# Fitting a minibinder to a DUF7738 protein from Hafnia

A protein surface that mixes oily side chains with charged ones poses two chemical problems. A binder must cover the nonpolar parts without crowding them, and it must replace the water it strips from polar groups with hydrogen bonds or salt bridges. Our target, a DUF7738 domain-containing protein from Hafnia, presents such a surface to a helical binder of 72 residues.

Target sequence: MRFELIPFVGLDSLPFGMLRQDVYSVLGEPNRIIKKHRNKLAQEVWYQVGIHLFFDGDFLDEINIFSSIGMSDEKNESSFVFSQYDIFCMPPHYIYSELCQLDGAPKKTVGITILLNLGMGLYGFDNHVLNGQDNRSFALYRKESMDDIIG

Starting binder: SEEELEEQIRLVIKFAPNNPFAAYDMFQEAKENGFGPGNEAFAEFRERFKEIVEDDPEARALTPEETLEELE

In silico complex, binder last:
Amino acid sequence: MRFELIPFVGLDSLPFGMLRQDVYSVLGEPNRIIKKHRNKLAQEVWYQVGIHLFFDGDFLDEINIFSSIGMSDEKNESSFVFSQYDIFCMPPHYIYSELCQLDGAPKKTVGITILLNLGMGLYGFDNHVLNGQDNRSFALYRKESMDDIIG
Amino acid sequence: SEEELEEQIRLVIKFAPNNPFAAYDMFQEAKENGFGPGNEAFAEFRERFKEIVEDDPEARALTPEETLEELE
């Protein structure tokens, strides 16, 4: 499948606020459901498309996308495109550099870079991870999540 | 610095609460910088990492056994 990433909206076919049952009409039933625990949202996983979704109640709240199918060595065949960038098919360092520059104020941590102006989180795209392509993940956040950064 | 690393921990908790790779990397970095259970940010992070591996069999399988033992 091909998905377009739209900052603060989500994926073109899976926008934030979408009901769980409507998500199932697009993706089918999830391969795995991890129920809500304390402050951790319920998580549902579609291995074949590389999508992990987080629900607040019945509503889509966060999207994580992965380059691999579950725990396997197999790459999922989904295409995730933001603007002219094919997130997992183009060189990781190119994606990382371009998106950080576009954001203008990336917040780097060990392991994840947060792009507050794009509502994105990047894991495994920078050069400190020698072979991050198999473990790469990409998060899409709602605008409200970015507004909470100031504690 | 210690303050910078504590801020990174809080950002990982907020923005990558279910990412086992980010959790593992942050846990290792904090330990290498001498963080222990007496540091409140690290103590909270350790509990969140433990929740990730308890709730997600895939995350547990990806986490080195010695790290799983440390989270016990």

Nothing here was tested at the bench: all structures and effects on binding come from computation. Each variant is made from, and compared with, the best design so far, called the baseline. Edited residues always belong to the binder.

## Leu11 to Phe and Ile52 to Pro

Leu11, in helix 1, lies against target Lys107, Thr109, Ile114 and Ile149. Ile52, in helix 3, only grazes target Lys40. The prediction for this variant is that it binds much worse, and it has no reliable placement on the target. Phenylalanine may crowd the site, or proline may disrupt its helix by removing a backbone hydrogen bond donor.

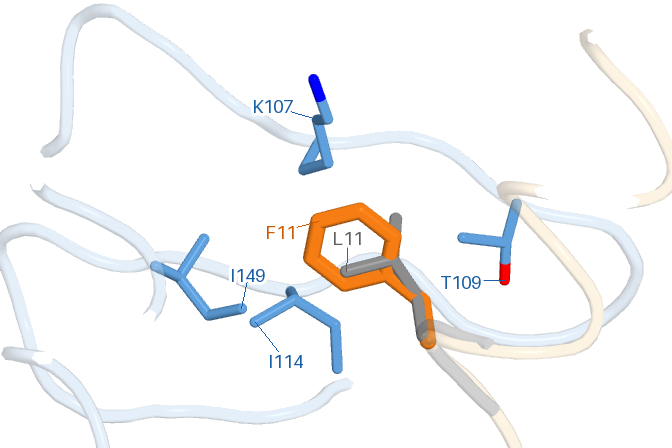
Leu11 to Phe near target Lys107, Thr109, Ile114 and Ile149, with the old side chain gray, the new one orange and target residues blue. Dashes in these pictures mark polar contacts in a single prediction; the text follows the consensus of the predictions, so the two can differ.

## Met26 to Ser

Met26, in helix 2, rests against target Val110. Introducing serine sharply lowers the predicted affinity and leaves the binding geometry uncertain. A small polar side chain probably cannot replace methionine's nonpolar cover for the valine, though the binder's own fold could also suffer.

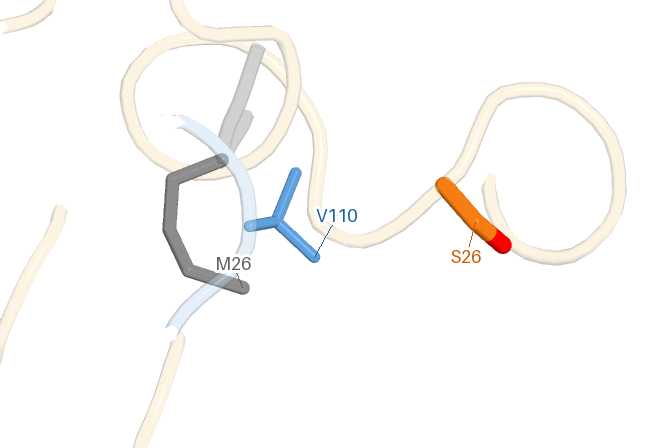
Met26 to Ser, overlaid on the baseline's pose, with target Val110.

## Gln8 to Arg and Glu51 to Asn

Gln8, in helix 1, touches target Thr109 and hydrogen bonds to the backbone of target Val110. Glu51, in helix 3, contacts target His37 and forms a salt bridge with target Arg38. After these edits, the binder likely binds far more loosely, and no trustworthy complex emerges. Both make the binder more positive, which may suit this lysine- and arginine-bearing surface poorly.

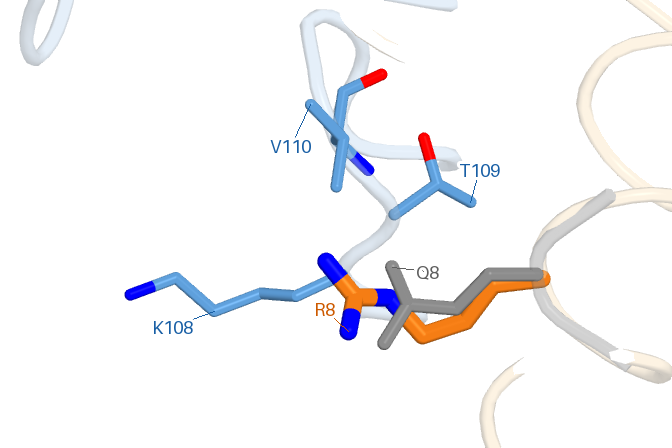
Gln8 to Arg beside target Lys108, Thr109 and Val110.

## Phe15 to Leu and Asp55 to Tyr

Phe15, in helix 1, nestles among target Ile114, Tyr141, Met146 and Ile149. Asp55, in helix 3, touches target His37 and pairs with target Lys40. The pair of edits is predicted to reduce affinity. Leu15 keeps the same neighbours, while Tyr55 hydrogen bonds to His37 but forms no salt bridge. Binder Gln8 also loses its backbone bond. A less complete filling of the pocket or the lost charge could be responsible.

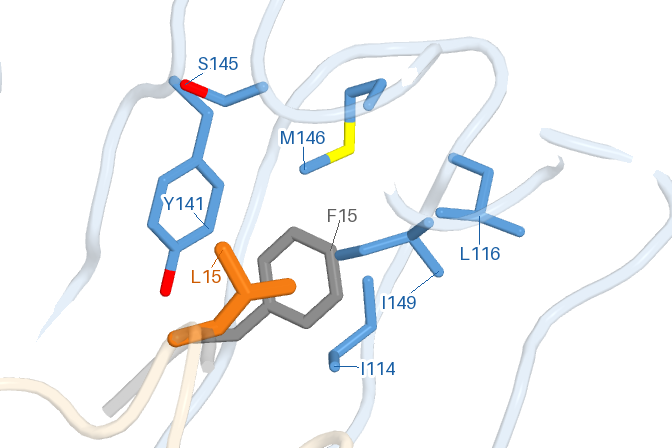
Phe15 to Leu among target Ile114, Tyr141, Met146 and Ile149.

## Phe15 to Met and Glu58 to Asn

Phe15 occupies that same nonpolar pocket. Glu58, in helix 4, forms a salt bridge with target Arg32 and lies against target Tyr47 and Met71. This variant is modelled as a worse binder. Met15 retains the pocket contacts. Asn58 gains a hydrogen bond to Tyr47 but gives up the salt bridge, and binder Asp55 loses its own. The new bond may be too little compensation.

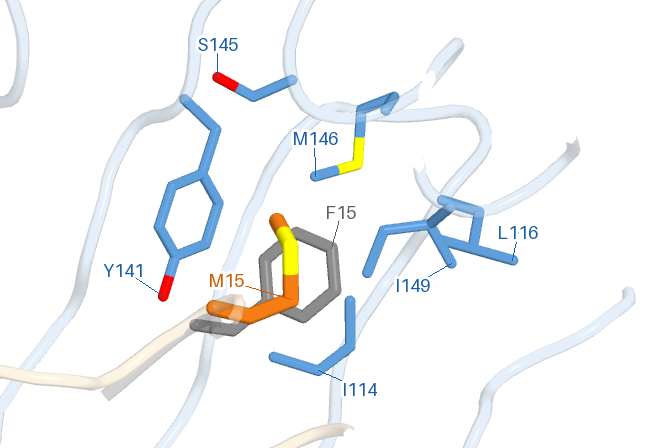
Phe15 to Met among target Ile114, Tyr141, Met146 and Ile149.

## Phe21 to Leu and Asp25 to Glu

In helix 2, Phe21 contacts target Tyr123 and Asn135, and Asp25 hydrogen bonds to that tyrosine. Introducing both edits lowers the computed affinity. Leu21 keeps its partners, and Glu25 keeps the bond while leaning on Tyr123, so the contacts offer little explanation. Losing a flat ring or adding a more flexible acid might carry a cost.

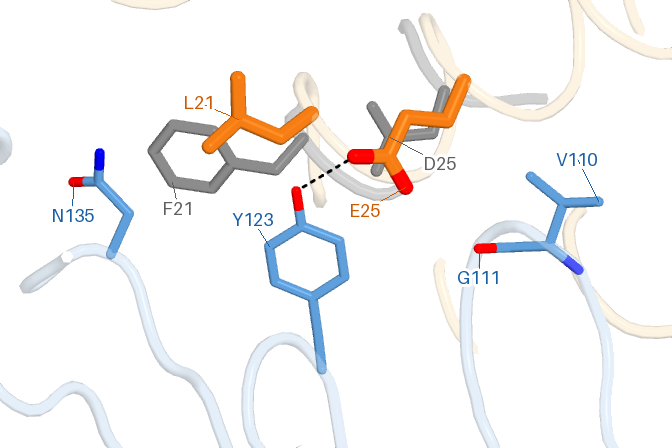
Phe21 to Leu and Asp25 to Glu near target Val110, Gly111, Tyr123 and Asn135.

## Asp55 to Glu

Asp55 sits against target His37 and bridges to target Lys40. After this edit, the binder likely binds about as before, and the baseline stays. Glu55 merely brushes target Ile34 and His37, while the backbone of binder Phe21 gains a hydrogen bond to target Tyr123. The salt bridge therefore seems dispensable, at least when the negative charge remains.

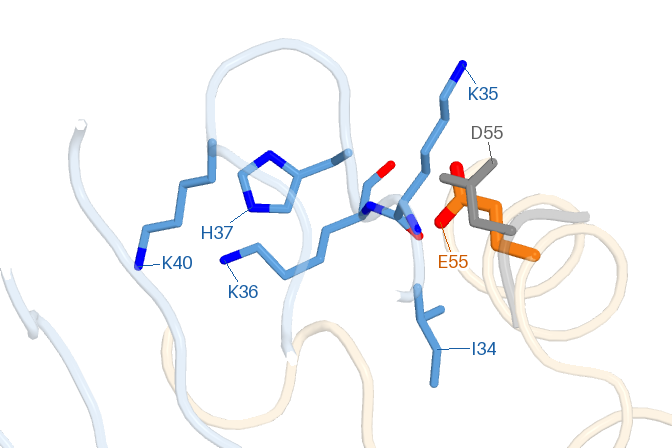
Asp55 to Glu near target Ile34, Lys36, His37 and Lys40.

## Ile52 to Tyr and Glu58 to Leu

Ile52 scarcely reaches target Lys40, whereas Glu58 engages target Arg32, Tyr47 and Met71. These edits are predicted to reduce affinity. Tyr52 remains marginal, Leu58 keeps only Met71, and binder Asn18 and Asp55 lose their polar links to Lys40. As with asparagine, removing the acid at 58 accompanies a decline, though neither variant isolates it.

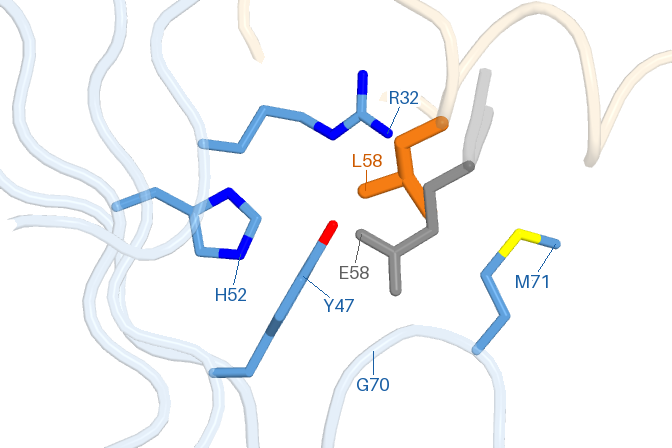
Glu58 to Leu near target Arg32, Tyr47 and Met71.

## Phe21 to Trp and Ala22 to Asp

These helix 2 neighbours both touch target Tyr123, and Phe21 also meets target Asn135. The variant is expected to bind much worse, and how it would dock is unresolved. Tryptophan may be too large, or aspartate may bury a charge where only a methyl group sat.

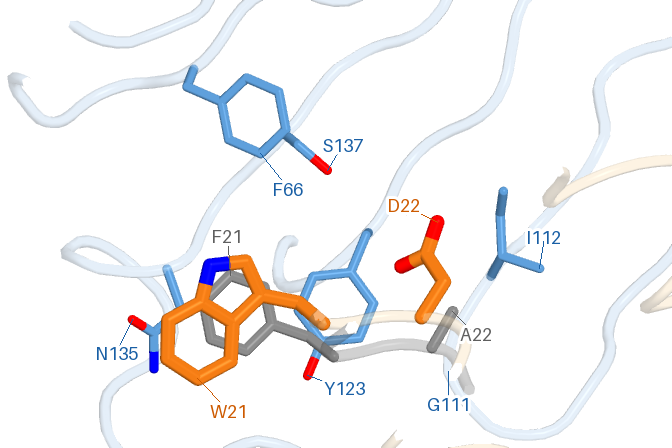
Phe21 to Trp and Ala22 to Asp, overlaid on the baseline's pose, with target Phe66, Gly111, Tyr123 and Asn135.

## Ala16 to Leu and Asp55 to Gln

Ala16, in the loop after helix 1, lightly touches target Ile112 and Tyr141. Asp55 meets target His37 and Lys40. Introducing these edits greatly lowers the predicted affinity, with no dependable arrangement of the two chains. Leucine may not fit the loop, and glutamine removes the charge that glutamate preserved.

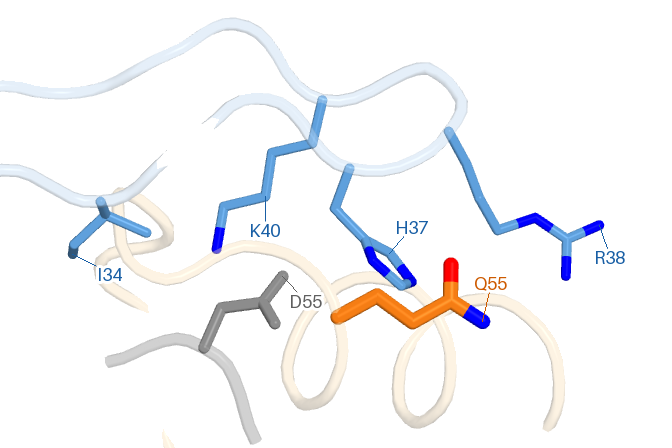
Asp55 to Gln, overlaid on the baseline's pose, with target Ile34, His37, Arg38 and Lys40.

## Asp25 to Gln and Asp55 to Gly

Asp25 hydrogen bonds to target Tyr123, and Asp55 pairs with target Lys40. After both edits, the binder likely binds far more loosely, and its position cannot be assigned with confidence. Two negative charges disappear together, and glycine may also loosen helix 3.

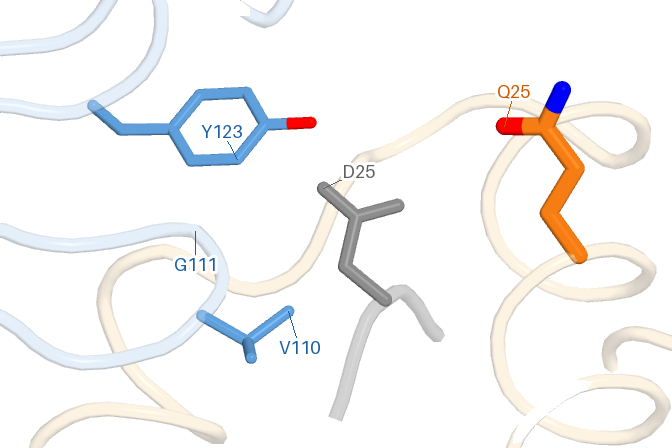
Asp25 to Gln, overlaid on the baseline's pose, with target Val110, Gly111 and Tyr123.

## Phe15 to Tyr and Phe21 to His

Phe15 fills the pocket lined by target Ile114, Tyr141, Met146 and Ile149, while Phe21 meets target Tyr123 and Asn135. The pair is predicted to be roughly neutral for affinity, so it is not carried forward. Both rings keep their contacts, and Tyr15 adds a hydrogen bond to the backbone of target Ser145. Flat rings may suit both sites, although a gain at one could mask a loss at the other.

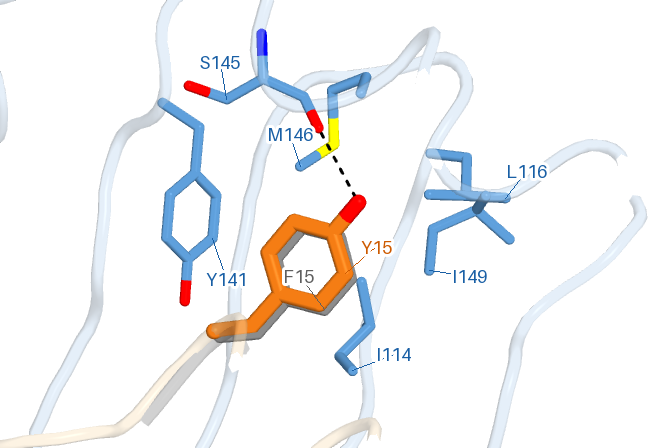
Phe15 to Tyr among target Ile114, Tyr141, Ser145, Met146 and Ile149.

## Glu58 to Asp

Glu58 bridges to target Arg32 and rests against target Tyr47 and Met71. This variant is predicted to bind better and becomes the baseline. Asp58 keeps those contacts and adds a hydrogen bond to Tyr47, although binder Asn18 loses its bond to target Lys40. The shorter acid apparently serves both arginine and tyrosine, whereas asparagine offered the hydrogen bond without the charge.

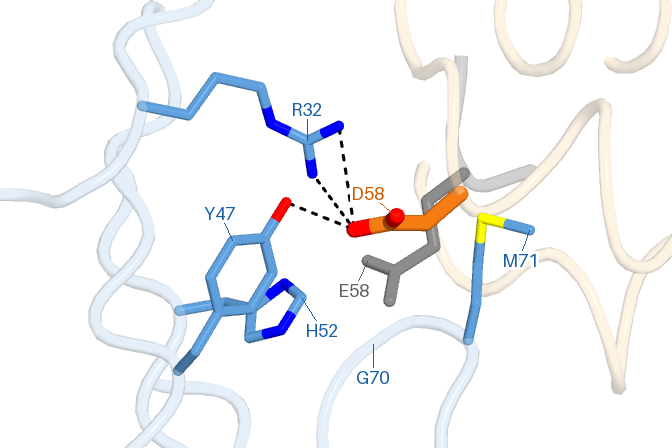
Glu58 to Asp near target Arg32, Tyr47 and Met71.

## Ala22 to Ser and Thr63 to Ile

In the new baseline, Ala22 touches target Gly111 and Tyr123. Thr63, in a loop, makes no lasting contact with the target. Introducing both edits raises the predicted affinity greatly, and both are carried forward.

Ser22 hydrogen bonds to the backbone of Gly111, while Ile63 stays out of contact. Elsewhere, binder Val12 reaches Gly111, binder Asn18 and Glu54 bond to target Lys36 and His37 respectively, and binder Glu51 loses its bridge to target Arg38. A small hydroxyl satisfying a backbone group is an appealing explanation, but an indirect effect of Ile63 cannot be excluded.

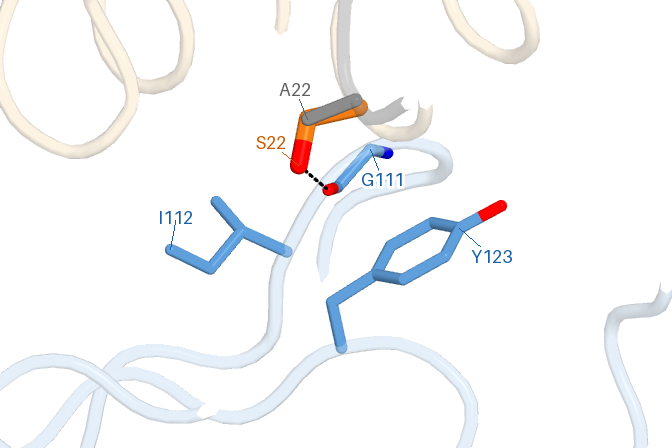
Ala22 to Ser near target Gly111, Ile112 and Tyr123.

## Ser22 to Phe and Asp25 to Val

Ser22 bonds to the backbone of target Gly111, and Asp25 now bonds to target Tyr123 and His128. After these edits, the binder likely binds much more loosely. Phe22 lies against target Ile112 and Tyr123, and Val25 only skims target Val110 and Leu130. Neither side chain can replace the lost hydrogen bonds, and the added nonpolar contact seems a poor substitute.

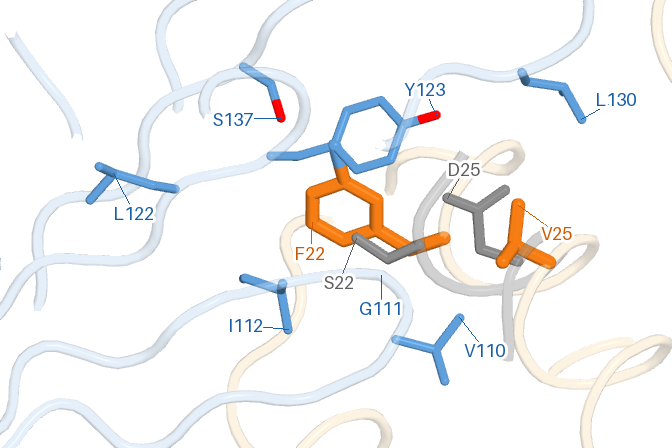
Ser22 to Phe and Asp25 to Val near target Val110, Gly111, Ile112, Tyr123 and Leu130.

## Gln28 to Leu

Gln28, in helix 2, has no persistent partner on the target. The edit is predicted to reduce affinity severely. Leu28 has no partner either, but binder Val12 leaves target Gly111 and binder Glu54 loses its bond to target His37, while a few other contacts form. These shifts do not readily explain so large an effect.

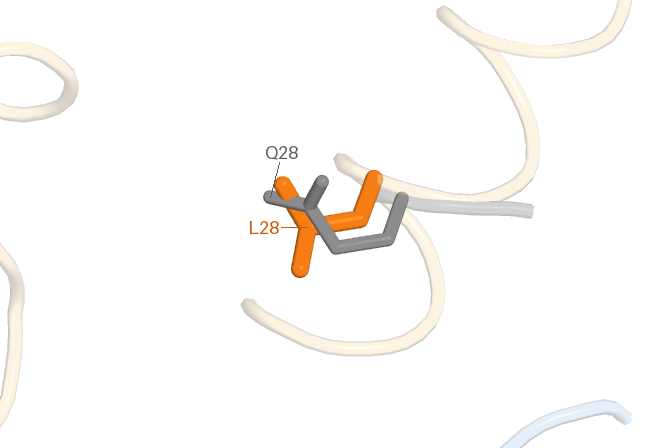
Gln28 to Leu, with no target residue close enough to draw.

## Arg48 to Gln

Arg48, in helix 3, also lacks a regular target contact. This variant is expected to bind worse. Gln48 stays clear of the target, and binder Glu51 regains target Arg38, but the bonds from binder Asn18 to target Lys36 and binder Glu54 to target His37 disappear. Arginine may help position its neighbours, though the contacts cannot establish this.

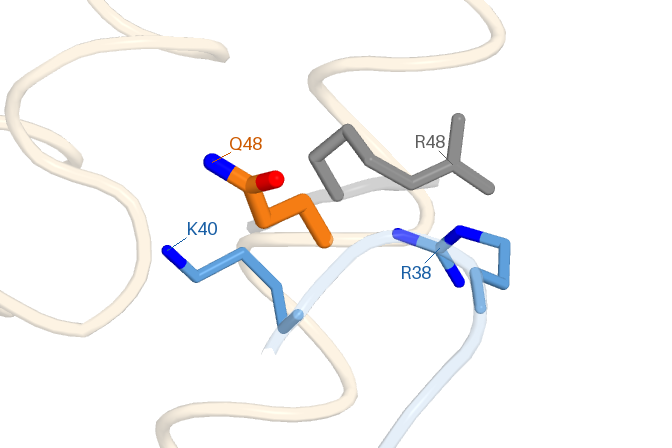
Arg48 to Gln near target Arg38 and Lys40.

## The resulting design

The best design carries Glu58 to Asp, Ala22 to Ser and Thr63 to Ile. It is predicted to bind far better than the start, with a confidently modelled interface.

Final binder: SEEELEEQIRLVIKFAPNNPFSAYDMFQEAKENGFGPGNEAFAEFRERFKEIVEDDPDARALIPEETLEELE

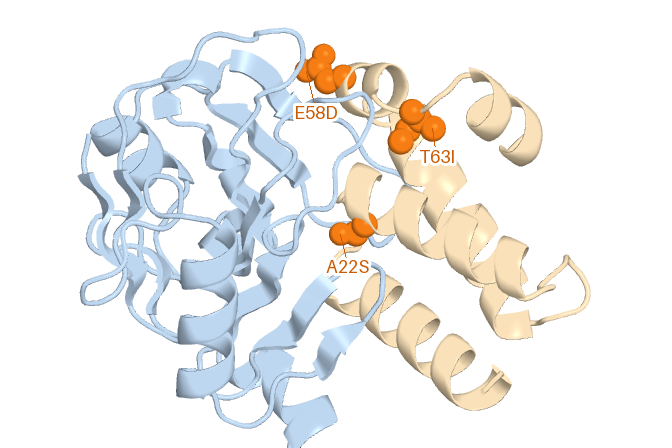
The final complex, with the target pale blue, the binder pale orange and side chains that differ from the start as orange spheres.

## What this target wants from a binder

The predictions favor a nonpolar core: binder Leu11 against target Thr109 and Ile114, a ring at binder position 15 in the pocket by target Tyr141 and Met146, another at 21 by target Tyr123, and binder Met26 over target Val110.

Around that core, they favor short polar side chains. Binder Ser22 meets the backbone of target Gly111, binder Asp25 meets target Tyr123 and His128, and binder Asp58 joins target Arg32 and Tyr47. Binder Gln8 bonds to the Val110 backbone, and the acids at binder positions 51, 54, 55 and 56 face the target's basic residues and His37, with either acid tolerated at 55.

The predictions disfavor removing interface acids, putting bulk or charge at 22, and replacing the rings with aliphatic chains, although these lessons rest on paired edits. Single edits argue against serine at 26 and for keeping binder Gln28 and Arg48: even residues that do not touch the target can matter to predicted binding.